Reviewing a minibinder against Ribonuclease P protein component 2

A leucine at the end of a helix sits in the middle of this site on Ribonuclease P protein component 2, with two alanines beside it and a phenylalanine on a neighboring helix. The binder is a helical miniprotein of 83 residues. All structures and effects on binding described here are computed predictions, not laboratory measurements.

Target sequence: MAEPKILPPSMRPPKRYIVYEVISDTPVIYGELVNAIWTTTMEFLGELGGAEANIWFVHNTYDAKRQAGIIKCRHDSVEKVRAMLALISVVSESKCMVHILGVTGTIKSAKSKYFSSQEKSE

Starting binder: SKEEEKEIKKIKKEIKQLIKEIAELYKDSKGMKKLLKILAGLPLRTLKNVRHLKRVLERFKNDPKFGEQLAKKMEIEGPGEDQ

In silico complex, binder last:
Amino acid sequence: MAEPKILPPSMRPPKRYIVYEVISDTPVIYGELVNAIWTTTMEFLGELGGAEANIWFVHNTYDAKRQAGIIKCRHDSVEKVRAMLALISVVSESKCMVHILGVTGTIKSAKSKYFSSQEKSE
Amino acid sequence: SKEEEKEIKKIKKEIKQLIKEIAELYKDSKGMKKLLKILAGLPLRTLKNVRHLKRVLERFKNDPKFGEQLAKKMEIEGPGEDQ
Repeated sequence: MAEPKILPPSMRPPKRYIVYEVISDTPVIYGELVNAIWTTTMEFLGELGGAEANIWFVHNTYDAKRQAGIIKCRHDSVEKVRAMLALISVVSESKCMVHILGVTGTIKSAKSKYFSSQEKSE
Repeated sequence: SKEEEKEIKKIKKEIKQLIKEIAELYKDSKGMKKLLKILAGLPLRTLKNVRHLKRVLERFKNDPKFGEQLAKKMEIEGPGEDQ
């Protein structure tokens, strides 16, 4: 009895990883940044639009020293996320702006291109 | 109301003008130009939406420390072209 070769389904929805940094007068608190992004998303896109963008804050990637992190979203929602980040102007009572450093197709590429790669992380 | 619709339309025109002024102020910044284009495409359906966007744009225009920091940061992003 020969076992058939099983190929994994390739119907995974494409994702994108948005690398951002926060330019601000004083340090911002990460939890408050996340809240500001969500509040802005609900204000402009509503619950349905926000759900369709499928925004995730990638765990353990926020660098508080640089104030840089990674957001994961659907490939066709990158422009919506850019707009929501652009509307962030105050977090933690600090004037700020969220700047996008780049967008990648994998988390590994996001880390290697925009974060320190060798000496400090591993 | 009709008054609210008129005010939304008025603020949309002010937003368009602000975007033009900021684009000229930061004409050497490709990042700022791209950001302004993205903001110009936002769905602006309510007074809350247009007032929020207007407030953000007024900060870009009227707070030169903030706008200059962003423009300078975006210039640094581009220097690795030789490698």

That leucine is the target's Leu87. At the start, the binder's second helix lies along target Arg82, Ala83, Ala86 and Leu87. Its third helix reaches from target Glu43 and Phe44 across Leu87, and its fourth covers the target strand bearing Met97 and His99. Each step alters the running best, which is initially the starting binder.

The first step combines the swaps L42F and N49Y. Binder Leu42, in a loop, rests on target Ala83 and Leu87, while Asn49, in the third helix, hydrogen bonds to the backbone of target Glu43 and touches Phe44. The pair is predicted to leave the binder far less able to bind. No reliable pose emerges, and this step alone cannot separate the two swaps.

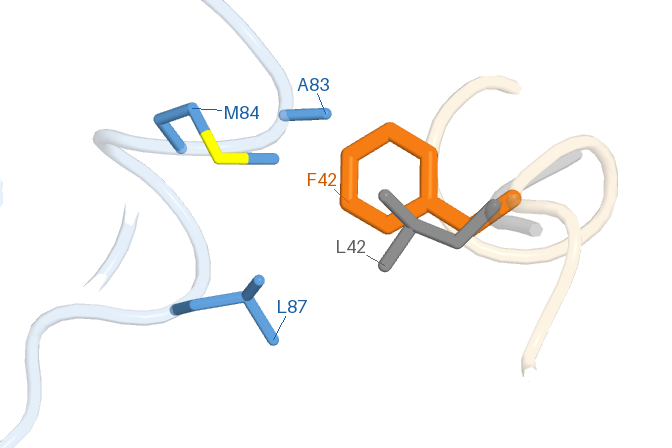
L42F laid onto the earlier pose, with the old side chain gray, the new one orange, and target Ala83, Met84 and Leu87 blue. In every panel, a dashed line is a polar contact in that particular model; the text follows the consensus of the predictions, so the two can differ.

N49Q lengthens the binder amide that meets target Glu43 and Phe44 by one carbon. The calculations indicate that it is about neutral toward complex formation, and it is not kept. Gln49 preserves the hydrogen bond and lies against both residues, although binder Phe60 loses touch with target Met97. Either amide can apparently do this job.

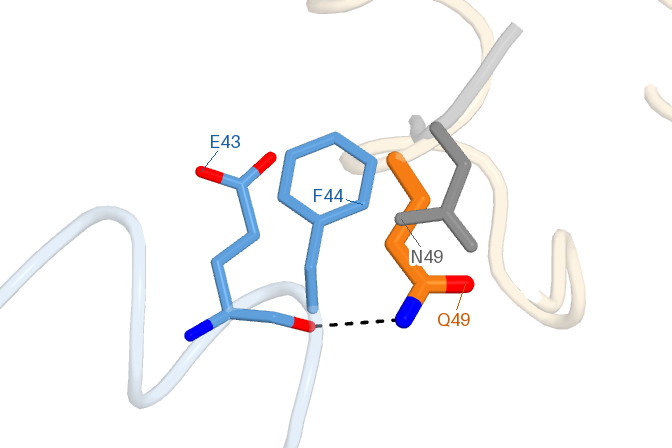
N49Q beside target Glu43 and Phe44.

N49Y on its own puts an aromatic ring in place of that same hydrogen-bonding amide. It seems to diminish predicted affinity sharply, and the binder has no dependable placement. Tyrosine is probably too bulky to sit where an amide meets the target backbone. This swap could account for the first result, so the effect of L42F remains unknown.

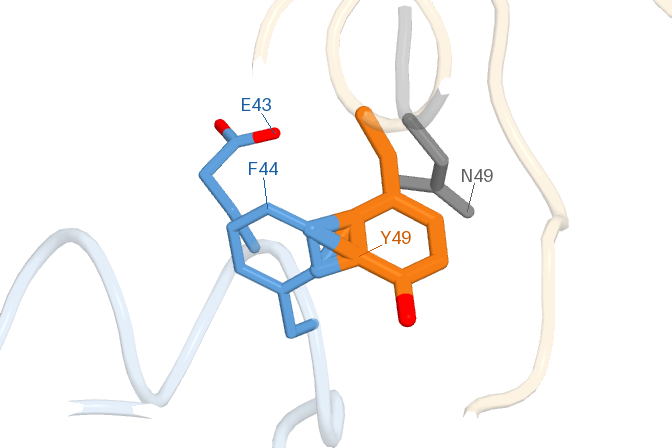
N49Y beside target Glu43 and Phe44.

V56F enlarges a valine in the binder's third helix that sits on target Leu87. Judged against the running best, the variant's modelled hold is looser. Phe56 reaches target Ala86 as well as Leu87, but the binder shifts and its second helix rearranges its contacts. The ring may need more room than the original fit allows.

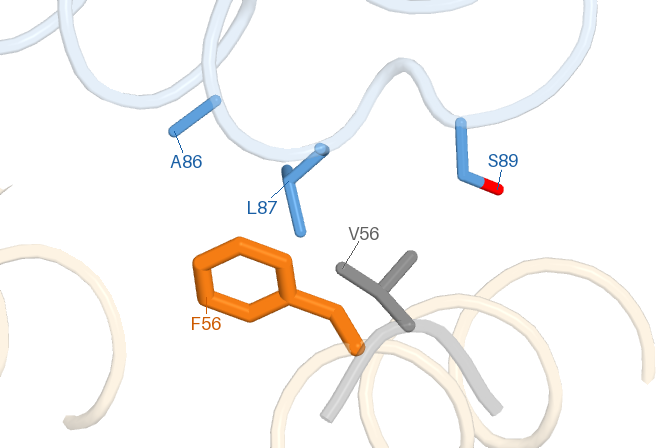
V56F with target Ala86, Leu87 and Ser89.

The next step pairs L39G with L53Y. Binder Leu39, in the second helix, covers target Ala86 and Leu87, while Leu53, in the third, only grazes Leu87. The combination is computed to be very unfavorable for binding, and no trustworthy pose results. Glycine removes a nonpolar contact and tends to destabilize helices, while tyrosine adds bulk, so either could be responsible.

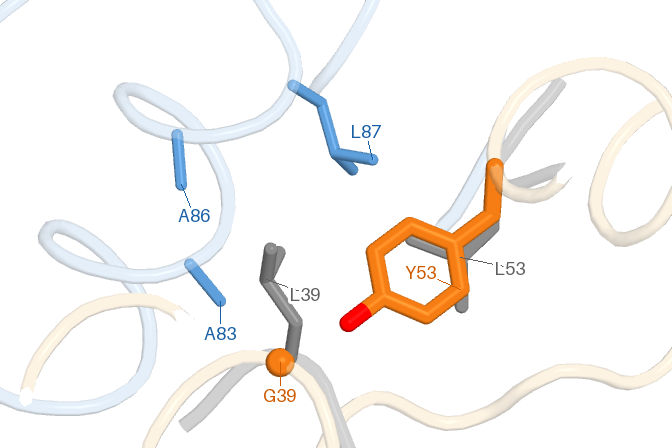
L39G and L53Y laid onto the earlier pose, near target Ala83, Ala86 and Leu87.

L42V shortens the binder loop residue that rests on target Ala83 and Leu87. The swap is expected to leave the binder better able to bind, and the variant becomes the running best. Val42 keeps Leu87 and trades Ala83 for Phe44. Elsewhere, binder Phe60 parts from target Met97 and binder Leu70 from target His99. A compact, branched side chain may fit more easily between Phe44 and Leu87.

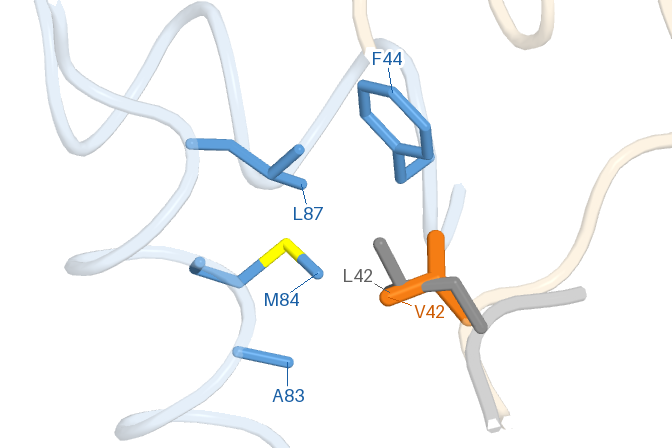
L42V among target Phe44, Ala83, Met84 and Leu87.

With Val42 in place, L39I and G41K both alter the binder's second helix. Leu39 lies on target Ala86 and Leu87, and Gly41 has no lasting contact with the target. The calculations indicate that the pair strongly disfavors complex formation, leaving the pose uncertain. Isoleucine's branching may spoil the fit, or the end of the helix may need glycine's flexibility, but neither swap is tested alone.

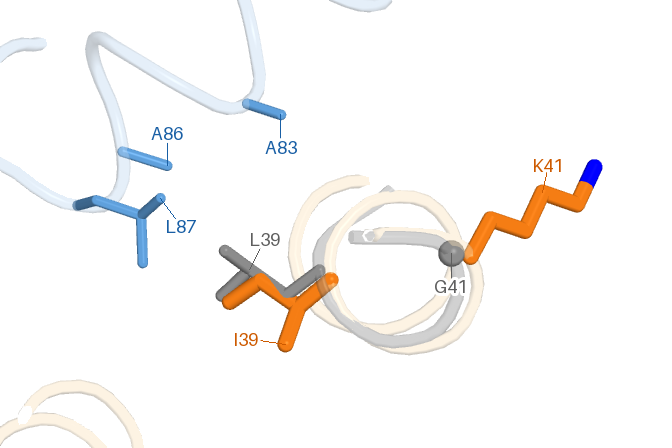
L39I and G41K laid onto the earlier pose, near target Ala83, Ala86 and Leu87.

L70N puts a polar amide in the binder's fourth helix, where leucine touches target Met97. It seems to leave predicted affinity about intact, and the running best is unchanged. The binder shifts so that Asn70 meets target Ala86, and binder Lys34 gains a salt bridge to target Glu79. Losses elsewhere, including the packing of binder His52 against target Leu87, may offset the gains.

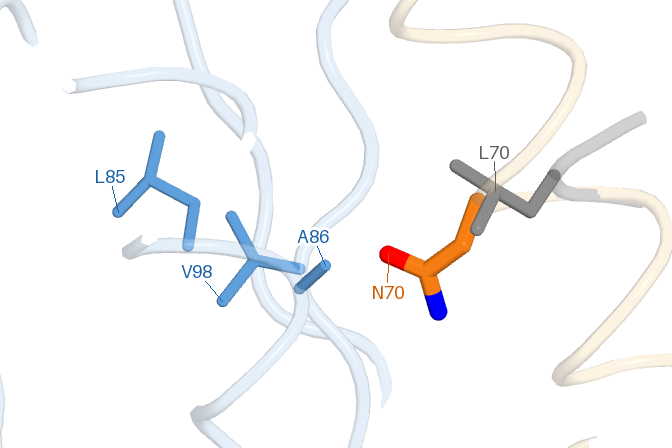
L70N with target Leu85, Ala86 and Val98, the old binder laid onto the new pose.

N49D gives a negative charge to the binder residue that hydrogen bonds to the backbone of target Glu43 and touches Phe44. Compared with the running best, the computed hold is far looser. The binder adopts a different pose, with Asp49 against target Leu48. Aspartate matches asparagine in size, but its side chain cannot donate that hydrogen bond and is likely repelled by Glu43. Taken with the glutamine and tyrosine results, this suggests a need for a slim, neutral donor.

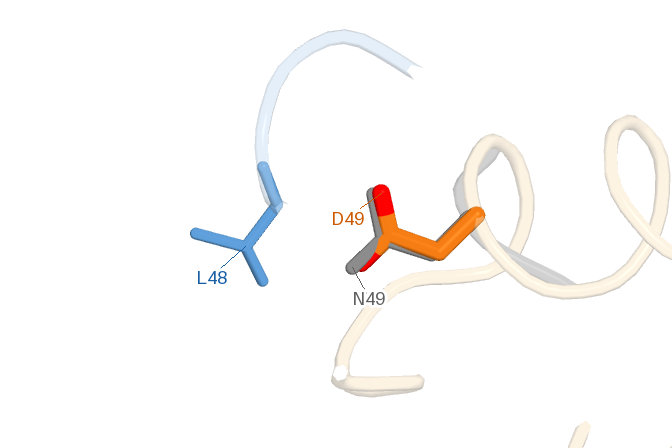
N49D with target Leu48, the old binder laid onto the new pose.

F66V removes a ring from the binder's fourth helix that spans target Lys95, Cys96 and Met97. The swap is predicted to be unfavorable for binding. Val66 reaches only Met97, which suggests that this stretch of the target is better covered by a broad side chain.

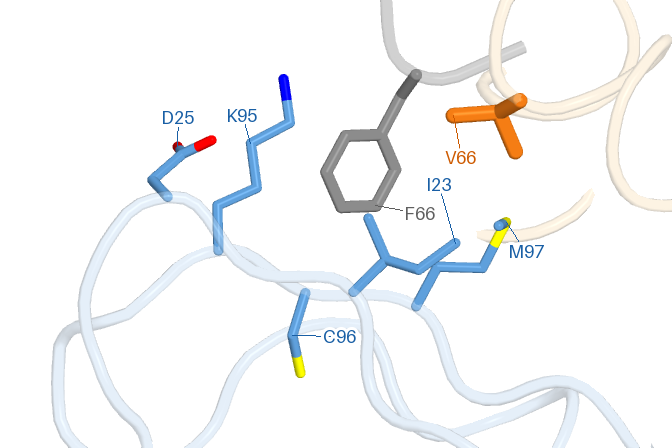
F66V near target Ile23, Lys95, Cys96 and Met97.

N49M and H52Y change neighboring turns of the binder's third helix. Both old residues contact target Glu43 and Phe44, and His52 also touches Leu87, forming hydrogen bonds to Glu43 and the Leu87 backbone. The pair is expected to leave the binder far less able to bind. No credible pose remains. Methionine has no side-chain donor and tyrosine cannot reproduce histidine's geometry, so both may contribute.

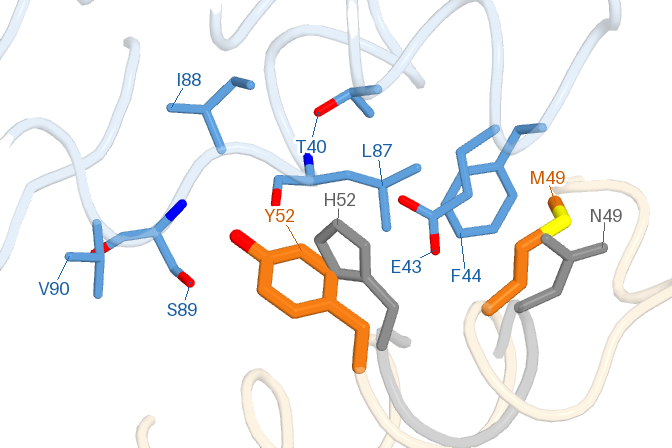
N49M and H52Y laid onto the earlier pose, near target Thr40, Glu43, Phe44 and Leu87.

L44M changes a binder loop leucine that only brushes the target's Phe44. The calculations indicate that it strongly disfavors complex formation, with no well-defined placement. So faint a contact does not explain the loss, though the leucine may help shape the binder's own loop.

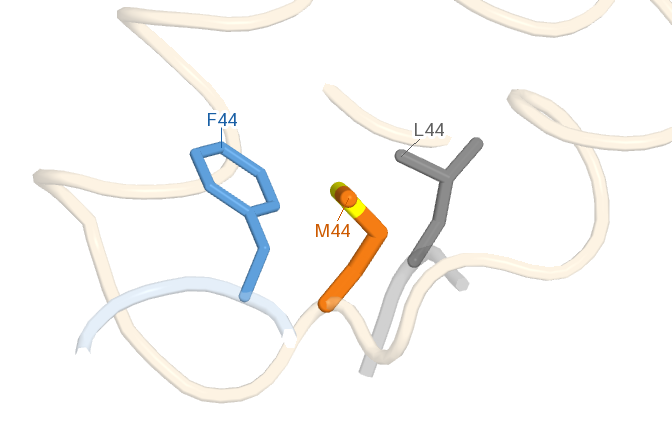
The binder's L44M beside target Phe44.

Q83M replaces the binder's C-terminal glutamine, which makes no consistent contact with the target. It seems to diminish predicted affinity. Methionine finds no steady partner either, so the contacts offer no explanation.

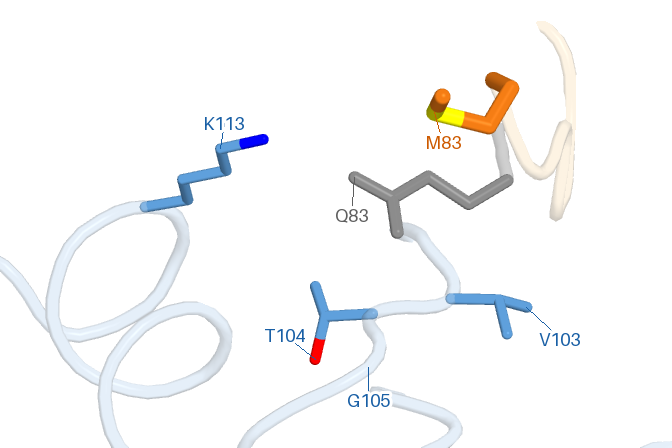
Q83M with target Val103, Thr104, Gly105 and Lys113.

H52K puts a flexible, positive side chain in place of the binder histidine that links target Glu43, Phe44 and Leu87. Against the running best, the modelled hold is far looser, and the pose is unresolved. Lysine could in principle pair with Glu43, but charge apparently cannot replace a compact ring that both packs and forms hydrogen bonds.

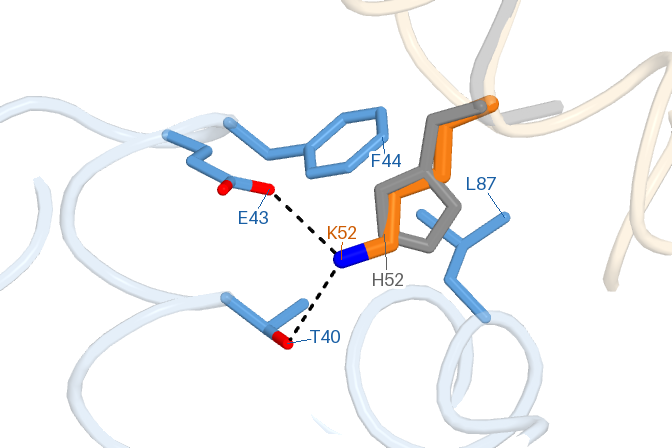
H52K among target Thr40, Glu43, Phe44 and Leu87.

K73N shortens a lysine in the binder's fourth helix. Lys73 forms a salt bridge with target Glu21, lies against Ile23 and His99, and hydrogen bonds to His99 through its own backbone. The swap is computed to be highly favorable for binding and joins L42V in the running best. In a shifted pose, Asn73 hydrogen bonds to the backbone of target Val98 and Ile100, while its own backbone bonds to target Arg82. Binder Lys34 pairs with target Glu79, and binder Leu35 settles on target Ala83 and Ala86, though some packing is lost elsewhere. Those second-helix gains also appear with L70N without a net benefit, so the likelier cause is the short amide fastening onto the target's strand.

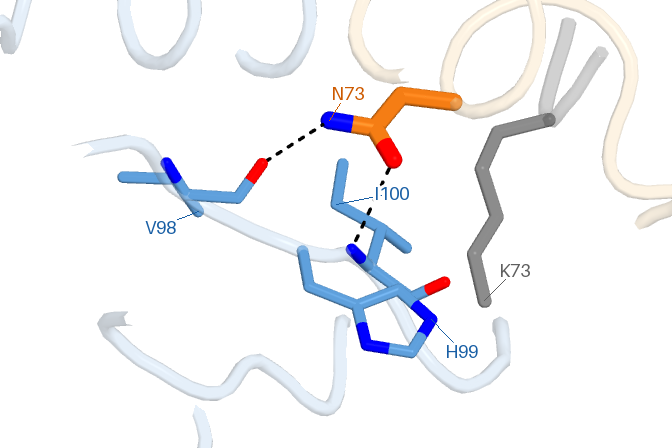
K73N with target Val98, His99 and Ile100, the old binder laid onto the new pose.

On this background, L70N is combined with E77P. Binder Leu70 now rests on target Ala86, and Glu77, in the binder's tail, skims target Val103. The pair is predicted to leave the binder better able to bind, and both swaps are carried forward. Asn70 and Pro77 keep the same partners, so the contacts do not explain the gain. Proline may stiffen the tail, or asparagine may suit the shifted pose, but neither can be credited alone.

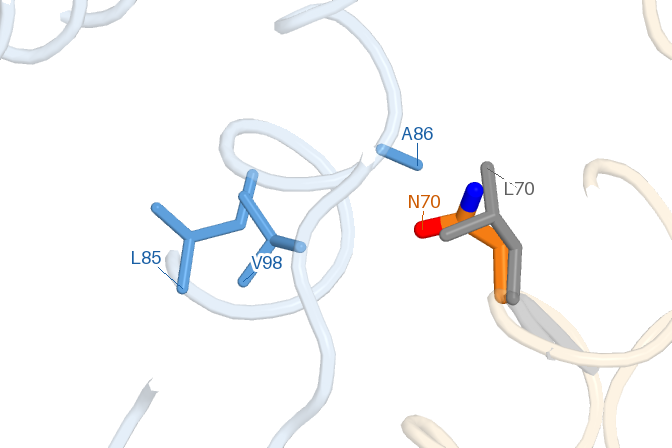
L70N beside target Leu85, Ala86 and Val98.

N70F places a large ring where the binder's asparagine touches target Ala86. The calculations indicate that it disfavors complex formation, so Asn70 stays. Phe70 spreads across target Leu85, Ala86, Met97 and Val98, and binder Gln69 gains a hydrogen bond to target His99, but binder His52 loses target Thr40. The added bulk may disturb the seating of the other helices despite touching more of the target.

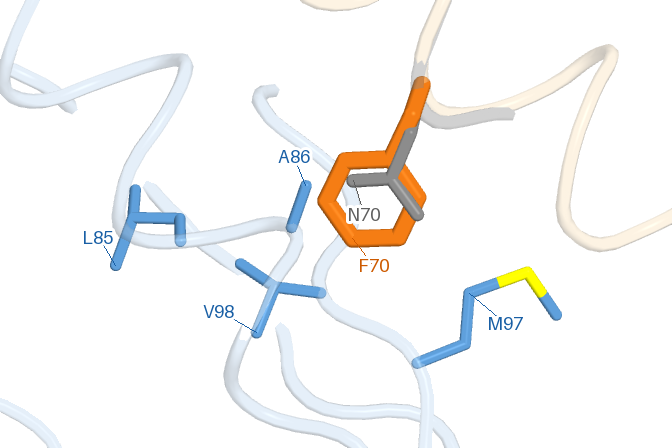
N70F among target Leu85, Ala86, Met97 and Val98.

The best design overall carries L42V, L70N, K73N and E77P. It is predicted to bind far better than the start, and its interface is modelled with confidence.

Final binder: SKEEEKEIKKIKKEIKQLIKEIAELYKDSKGMKKLLKILAGVPLRTLKNVRHLKRVLERFKNDPKFGEQNAKNMEIPGPGEDQ

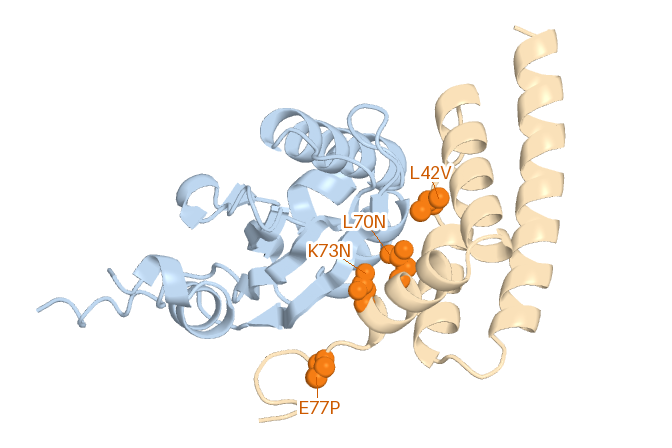
The final complex, with the target pale blue, the binder pale orange, and side chains that differ from the start as orange spheres.

The predictions favor a binder that covers target Phe44, Ala83, Ala86 and Leu87 with moderately sized aliphatic side chains, here Leu35, Ile38, Leu39, Val42, Leu53 and Val56. Around that patch they favor polar groups that hydrogen bond to the target's backbone: an amide at binder position 49 for Glu43, histidine at 52 for Leu87, and asparagine at 73 for Val98 and Ile100. A broad ring at binder position 66 suits the surface around target Met97. Binder Lys34 and Arg59 add a salt bridge and further backbone bonds, though neither is varied here.

The predictions argue against aromatic bulk at binder positions 49, 56 and 70, an acid at 49, lysine at 52 and valine at 66. They also advise caution at binder Leu39, Gly41 and Leu53, which are changed only in pairs, and at Leu44 and Gln83, where methionine lowers expected affinity despite little or no contact with the target.